User: The target is a DUF4864 domain-containing protein from Alphaproteobacteria: MPSPRSLFLLFVLVFGQALPAAAQDNAPKADKSGIVKVIQGQLAAFQADRAADAFSYASPGIQAMFGTPDRFMEMVRGGYMPVYRPREVQFLDLVVEGGRLAQRVLLVGPDGLPVVAWYFMEKQADGAWRIDGVELRGSEDRTT

The starting minibinder is: MKRFERVLEEFADFAKQFDGVDDLEDFYEEYGDELREALERLEGLDLDDDEAEMEFRQIIYRLFFKYLKKRQ

This is the structural model for those sequences.
């Protein structure tokens, strides 16, 4: 937040006006719709306690890490209660962080406290989306 | 701490199911300070025992997931 950055705004504007090039616009709205359906499917599977179904939405890397639906489910119950039993679900923006595509979702768990879940998405060779991990972040501290 | 002993035992039983996690020394070496800081925050809150246990469980399970990701 240093004030000196204000003096460079004119310099940045000069570069910015030349090229909002096509490469930046490669995340169409259709990608979000498919991603949302996958996340909604996994959330529904958790609420139905269908461990194998919930596990099937995870990426191959996550599946290999946990090995079985039961270990995956125990992790979610243990560390991700807002994901396991949300009282409220609100889909936010789809963003790119560190080269990874993430769907942000506001969740309210049984304790009534809101968190923002960052669902990192992985597109499979057949075009389907899988969930490559979820990070729960509080309202503002994102240095992690 | 005796307050969270049940959670620590539950967590240890879970964590040792994973290949390559023969004990938890590496995990605690890497995340022990972060876990201690989380414990201090919880002790500063007016939580009953069940609430504090639930919060601690979520913290240590999420740290373990972070640990698993680094090992990939």
């Amino acid at each position: 937040m240093p004030s000196p950055r204000s003096l460079f705004l004119l310099f940045v504007l000069v570069f910015g006006q030349a090229l909002p090039a096509a490469a930046q616009d490669n995340a169409p709205k259709a990608d979000k719709s498919g991603i949302v359906k996958v996340i909604q499917g996994q959330l529904a599977a958790f609420q139905a306690d269908r461990a194998a179904d919930a596990f099937s939405y995870a990426s191959p890397g996550i599946q290999a890490m946990f090995g079985t639906p039961d270990r995956f489910m125990e992790m979610v119950r243990g560390g991700y209660m807002p994901v396991y039993r949300p009282r409220e679900v609100q889909f936010l923006d789809l963003v790119v962080e560190g080269g990874r595509l993430a769907q942000r979702v506001l969740l309210v768990g049984p304790d009534g406290l809101p968190v923002v879940a960052w669902y990192f998405m992985e597109k499979q060779a057949d075009g389907a989306w899988r969930i490559d991990g979820v990070e729960l972040r509080g309202s503002e501290d994102r240095t992690t | 701490m005796k307050r969270f002993e049940r959670v620590l035992e539950e967590f240890a039983d879970f964590a040792k199911q994973f290949d390559g996690v023969d004990d938890l020394e590496d995990f605690y070496e890497e995340y022990g300070d972060e876990l201690r800081e989380a414990l201090e925050r919880l002790e500063g809150l007016d939580l009953d025992d069940d609430e504090a246990e639930m919060e601690f469980r979520q913290i240590i399970y999420r740290l373990f997931f972070k640990y698993l990701k680094k090992r990939q």

Where do they meet?

Expert: The binder's first and third helices and adjoining loops cover a mostly helical site. There the target presents hydrophobic Ile62, Met65, Phe66 and Met75, charged Arg71 and Glu74, and a Gly78–Gly79 pair. All structures and binding effects here are computed, not measured, and may be mistaken.

User: Would a D19P binder outcompete the starting sequence?

Expert: Yes, plausibly it would. Loop residue Asp19 has no lasting target contact, while Pro19 grazes the target's Arg71. Proline restricts the backbone, so it may steady this loop. The variant becomes the parent sequence.

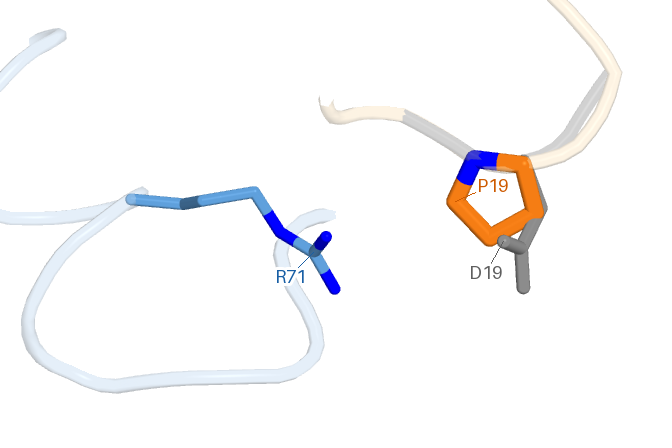
D19P beside target Arg71, with the old side chain gray, the new one orange and target residues blue. These views use one predicted model apiece and draw its polar contacts as dashes; only those that persist from model to model count as bonds in the text.

User: With E30L, is binding tightened or loosened?

Expert: Seemingly neither. Position 30, on the binder's second helix, engages the target as neither glutamate nor leucine. The parent sequence stays.

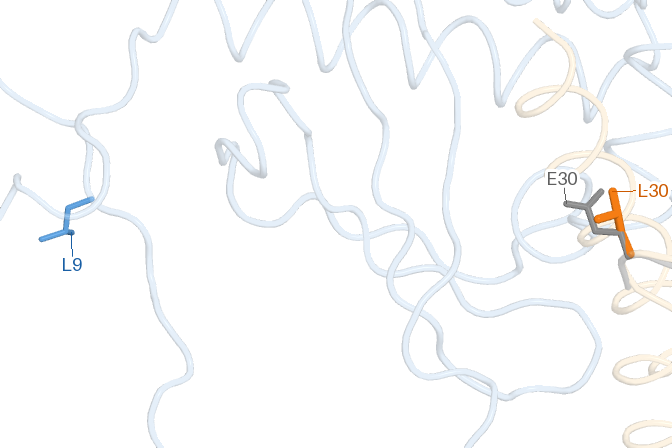
E30L, with target Leu9.

User: Does F14M+E55H retain, exceed or fall short of the parent sequence's binding?

Expert: It is predicted to fall short and is dropped. The binder's first-helix Phe14 rests against target Arg71, Glu74 and Met75; methionine loses Arg71, and binder Phe65 slips off Met75. On the third helix, His55 removes a like-charge pairing with target Asp111. That should help, so I suspect the missing ring, though the mutations aren't separated.

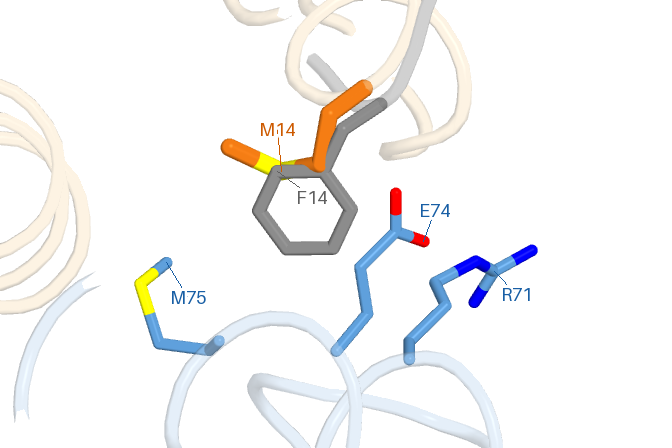
F14M, with target Arg71, Glu74 and Met75.

User: Would F14W+P19W outcompete the parent sequence?

Expert: No, plausibly it would lose by a wide margin, so it is discarded. No reliable bound arrangement emerges, leaving the new contacts unknown. Tryptophan may crowd binder position 14 or forfeit the loop stiffness of Pro19.

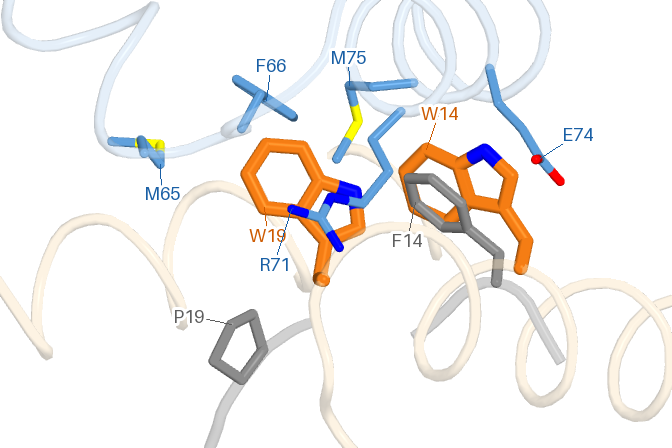
F14W+P19W laid onto the earlier pose, with target Phe66, Arg71 and Met75.

User: Does E30F tighten or loosen binding?

Expert: Neither, by the look of it, and Glu30 stays. Like leucine, phenylalanine finds no steady target partner from this binder position.

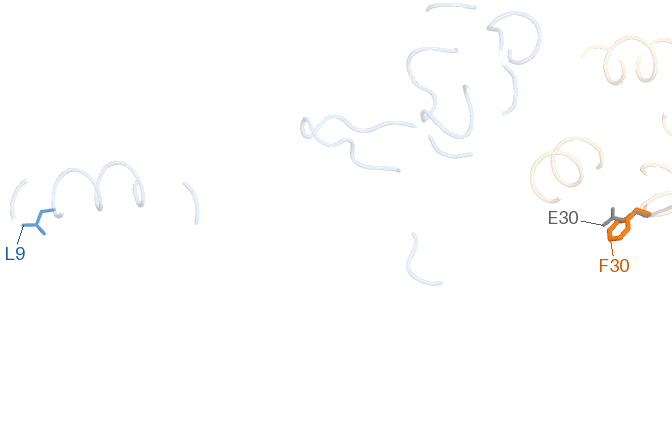
E30F, with target Leu9.

User: How does Q17E+E29D compare with the parent sequence?

Expert: It retains the predicted binding and isn't adopted. The binder's Gln17, on the first helix, lies against target Arg71 with a backbone hydrogen bond. Glu17 only brushes that arginine, forming no salt bridge despite its opposite charge. Second-helix position 29 stays out of contact.

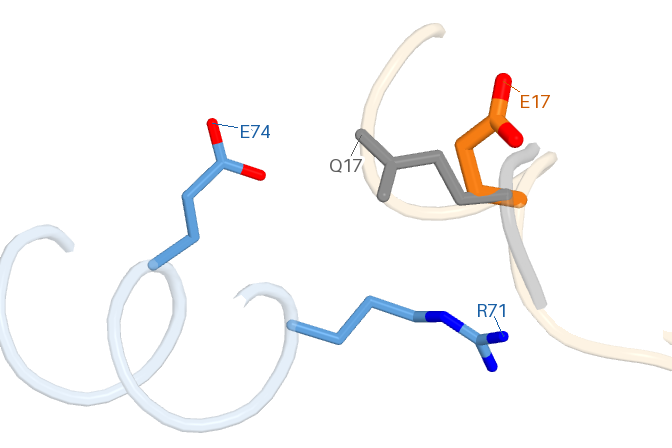
Q17E, with target Arg71 and Glu74.

User: Would K69E outcompete the parent sequence?

Expert: Plausibly not; they look evenly matched, so Lys69 stays. This third-helix binder residue leans on target Met65, which the shorter glutamate hardly reaches. Neither that contact nor the positive charge seems essential in this parent sequence.

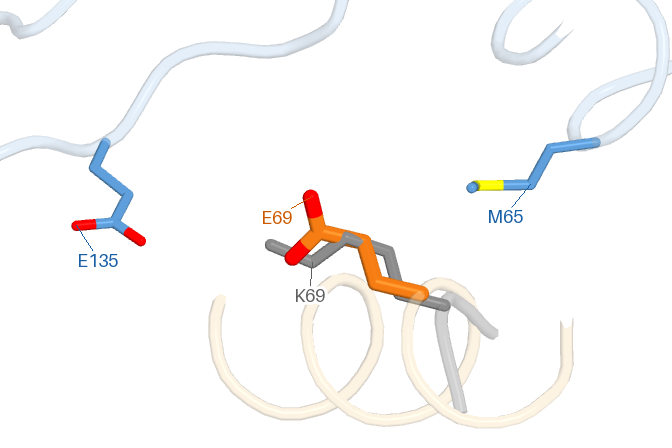
K69E, with target Met65 and Glu135.

User: With F14L+E29M, is binding tightened or loosened?

Expert: Greatly loosened, by the look of it, and the pair is rejected. The binder's Leu14 keeps target Glu74 and Met75 but loses Arg71, as methionine does. Binder Phe65 also leaves target Met75, and binder Leu68 leaves target Phe66. Since Met29 makes no steady contact, the likelier cause is losing a flat ring that can lie along the arginine.

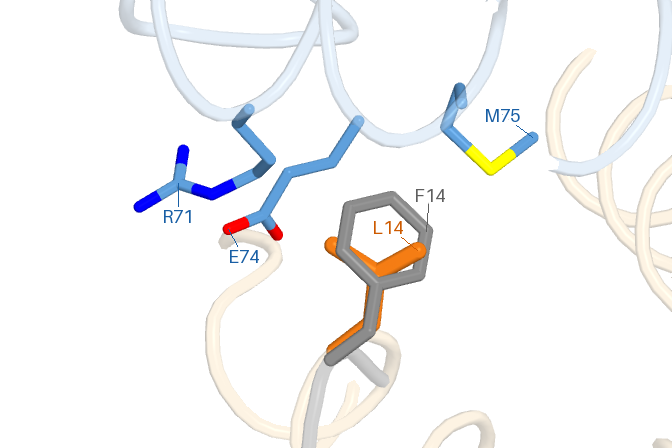
F14L, with target Arg71, Glu74 and Met75.

User: Does F18S+R57Y retain, exceed or fall short of the parent sequence's binding?

Expert: It falls far short in the prediction and is set aside. The binder's loop residue Phe18 covers target Phe66 and Arg71; serine hydrogen-bonds to Arg71 but abandons Phe66. On the third helix, Tyr57 meets target Gly78 just as Arg57 does. A polar bond probably cannot replace the hydrophobic cover, although tyrosine may share the blame.

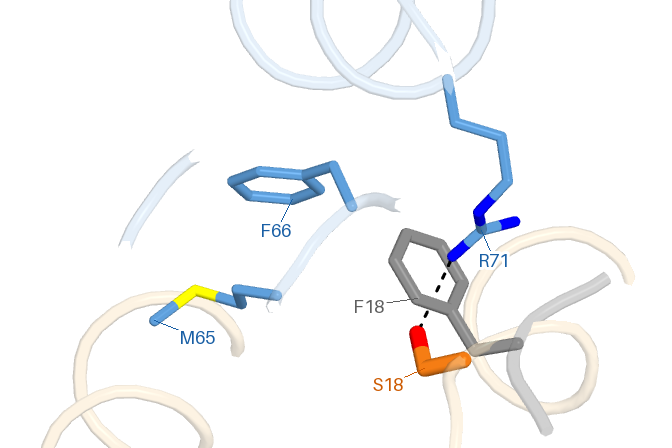
F18S, with target Met65, Phe66 and Arg71.

User: Would F18L+E51D outcompete the parent sequence?

Expert: Yes, plausibly, and it becomes the new parent sequence. The binder's Leu18 keeps both target Phe66 and Arg71. Binder Phe14 and Pro19 now reach Phe66 too, and Pro19 meets target Gly67. A smaller hydrophobic side chain may let its neighbors settle closer. Third-helix position 51 makes no contact either way, but this step doesn't isolate either mutation.

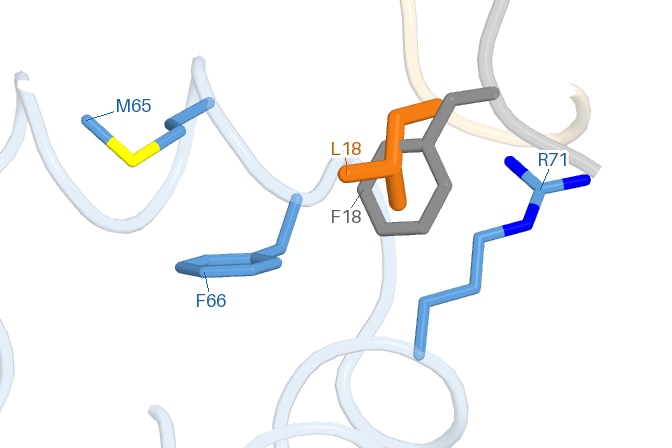
F18L, with target Met65, Phe66 and Arg71.

User: Does F14N+Q17W tighten or loosen binding?

Expert: It appears to loosen it sharply and isn't kept. The model cannot place this binder with confidence, so any explanation is tentative. Small, polar asparagine is a poor substitute for a ring spanning target Phe66, Arg71, Glu74 and Met75, and the binder's Trp17 may crowd Arg71.

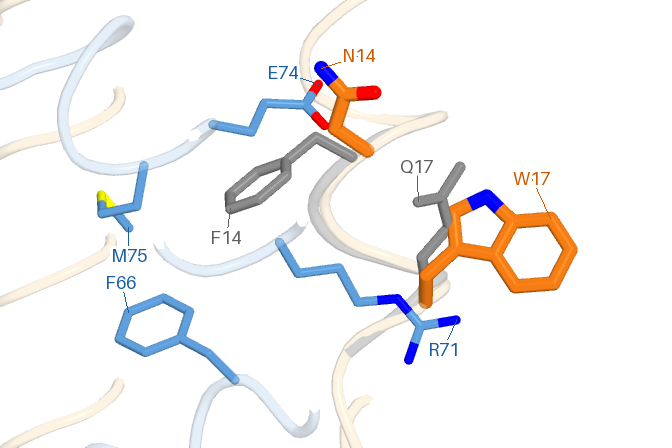
F14N+Q17W laid onto the earlier pose, with target Phe66, Arg71, Glu74 and Met75.

User: How does Y61F measure up to the parent sequence?

Expert: It is expected to retain the binding, and Tyr61 stays. This third-helix binder residue lies over target Met75, Gly78 and Gly79, where the glycines leave room for a ring. Phenylalanine loses only Gly79, suggesting the hydroxyl adds little.

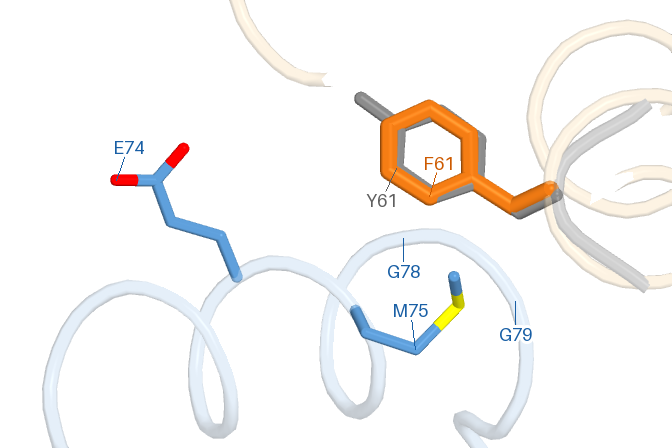
Y61F, with target Met75, Gly78 and Gly79.

User: Would R6K outcompete the parent sequence?

Expert: Plausibly not; they look level, so it isn't taken up. The swap keeps a positive charge on the binder's first helix, away from the target.

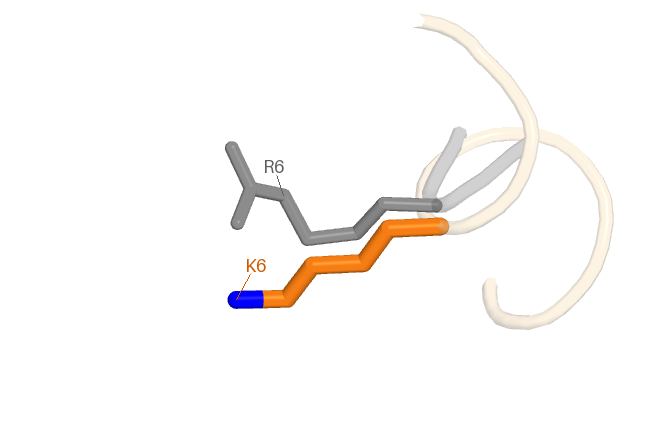
R6K, with no target residue close enough to draw.

User: With D46G, is binding tightened or loosened?

Expert: Loosened, by the look of it, so Asp46 remains. Contacts don't explain this, as neither residue engages the target. Glycine might make the loop between the binder's second and third helices too flexible.

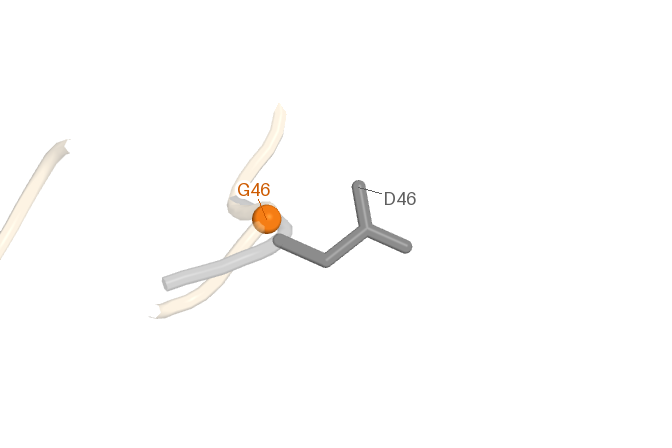
D46G, with no target residue close enough to draw.

User: Does F14M+R62Y retain, exceed or fall short of the parent sequence's binding?

Expert: It is predicted to fall well short and is dropped. The binder's Met14 holds only target Met75. Its third-helix Arg62 lies against target Gly79 and Tyr80 and hydrogen-bonds to the Gly79 backbone; tyrosine gives all that up to touch target Glu135. Binder Gln58 loses Gly79 as well. Either mutation could be costly.

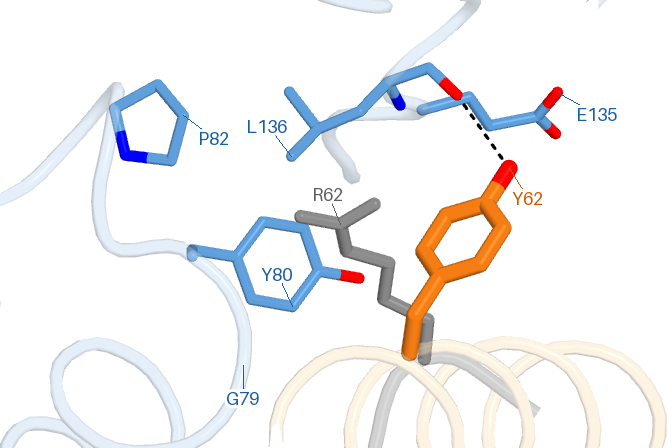
R62Y, with target Gly79, Tyr80 and Glu135.

User: Would Q58E+Y61D outcompete the parent sequence?

Expert: No, plausibly it would lose heavily, and it goes no further. No trustworthy complex is predicted. The binder's Gln58 and Tyr61 both sit against target Gly79. Removing the ring and putting acids over this uncharged patch, near target Glu74, is probably unfavorable.

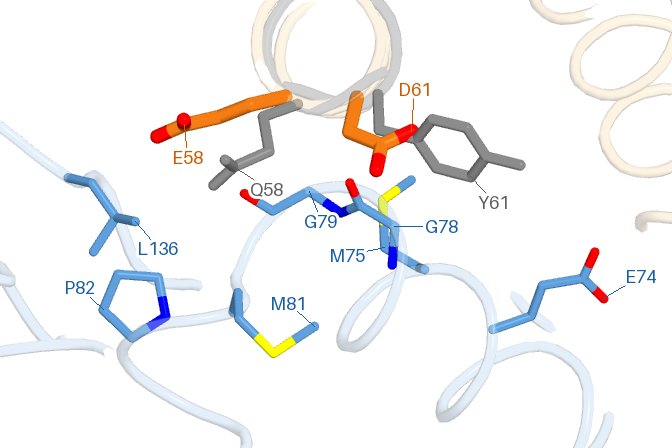
Q58E+Y61D laid onto the earlier pose, with target Glu74, Met75, Gly78 and Gly79.

User: Does G44A+Y61F tighten or loosen binding?

Expert: Seemingly neither, so the parent sequence stands. Alanine usually suits a helix better than glycine, but second-helix position 44 is outside the interface. The binder's Phe61 again keeps target Met75 and Gly78.

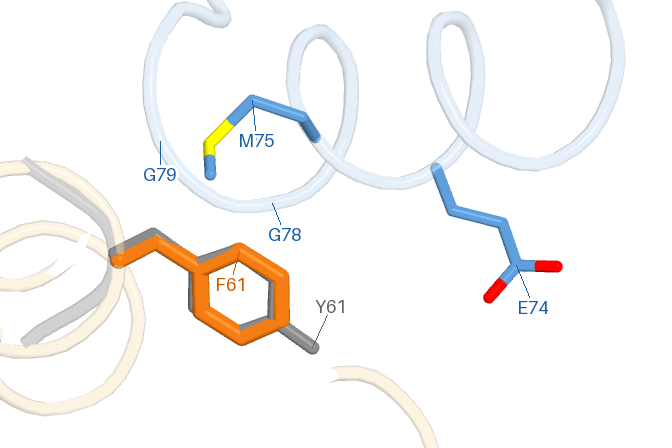
Y61F, with target Met75, Gly78 and Gly79.

User: How does D23S+E53Q compare with the parent sequence?

Expert: It retains the modelled binding and isn't carried forward. The binder sheds negative charge in a loop and on its third helix, but neither position engages the target before or after.

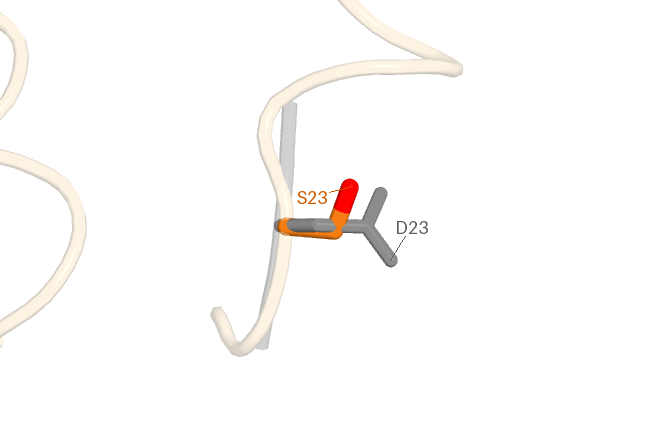
D23S, with no target residue close enough to draw.

User: Would D23S alone outcompete the parent sequence?

Expert: Plausibly not; they look evenly matched, and Asp23 stays. Serine likewise makes no lasting target contact from this binder loop.

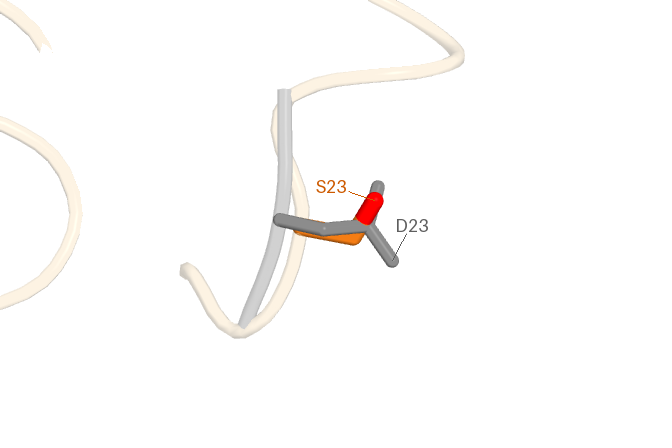
D23S, with no target residue close enough to draw.

User: Which design comes out best?

Expert: The one with D19P+F18L+E51D, which has a confidently modelled interface and is predicted to bind better than the start: MKRFERVLEEFADFAKQLPGVDDLEDFYEEYGDELREALERLEGLDLDDDDAEMEFRQIIYRLFFKYLKKRQ

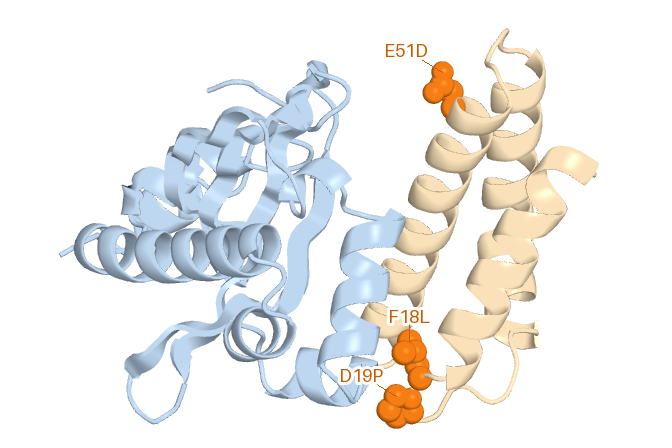
The final complex, with the target pale blue, the binder pale orange and the changed side chains as orange spheres.

User: What does this target want from a binder?

Expert: The predictions favor hydrophobic cover around the target's Phe66, Arg71 and Met75. On the binder, that means phenylalanine at 14, a hydrophobic residue such as leucine at 18, and proline at 19. Every variant replacing Phe14 fares worse, though each carries another mutation too.

Along the binder's third helix, they favor tyrosine or phenylalanine at 61 over the target's glycines, with Arg62 bonding to the Gly79 backbone. Binder Phe65 and Leu68 cover target Met65 and Phe66, though neither is varied. The binder's Lys69 pairs with target Asp132 in the final model, but reversing its charge makes little difference in an earlier parent sequence.

The predictions argue against small polar residues at binder positions 14 and 18, acids at 58 and 61 together, and glycine at 46. Most other changes away from the interface leave the expected binding about where it is.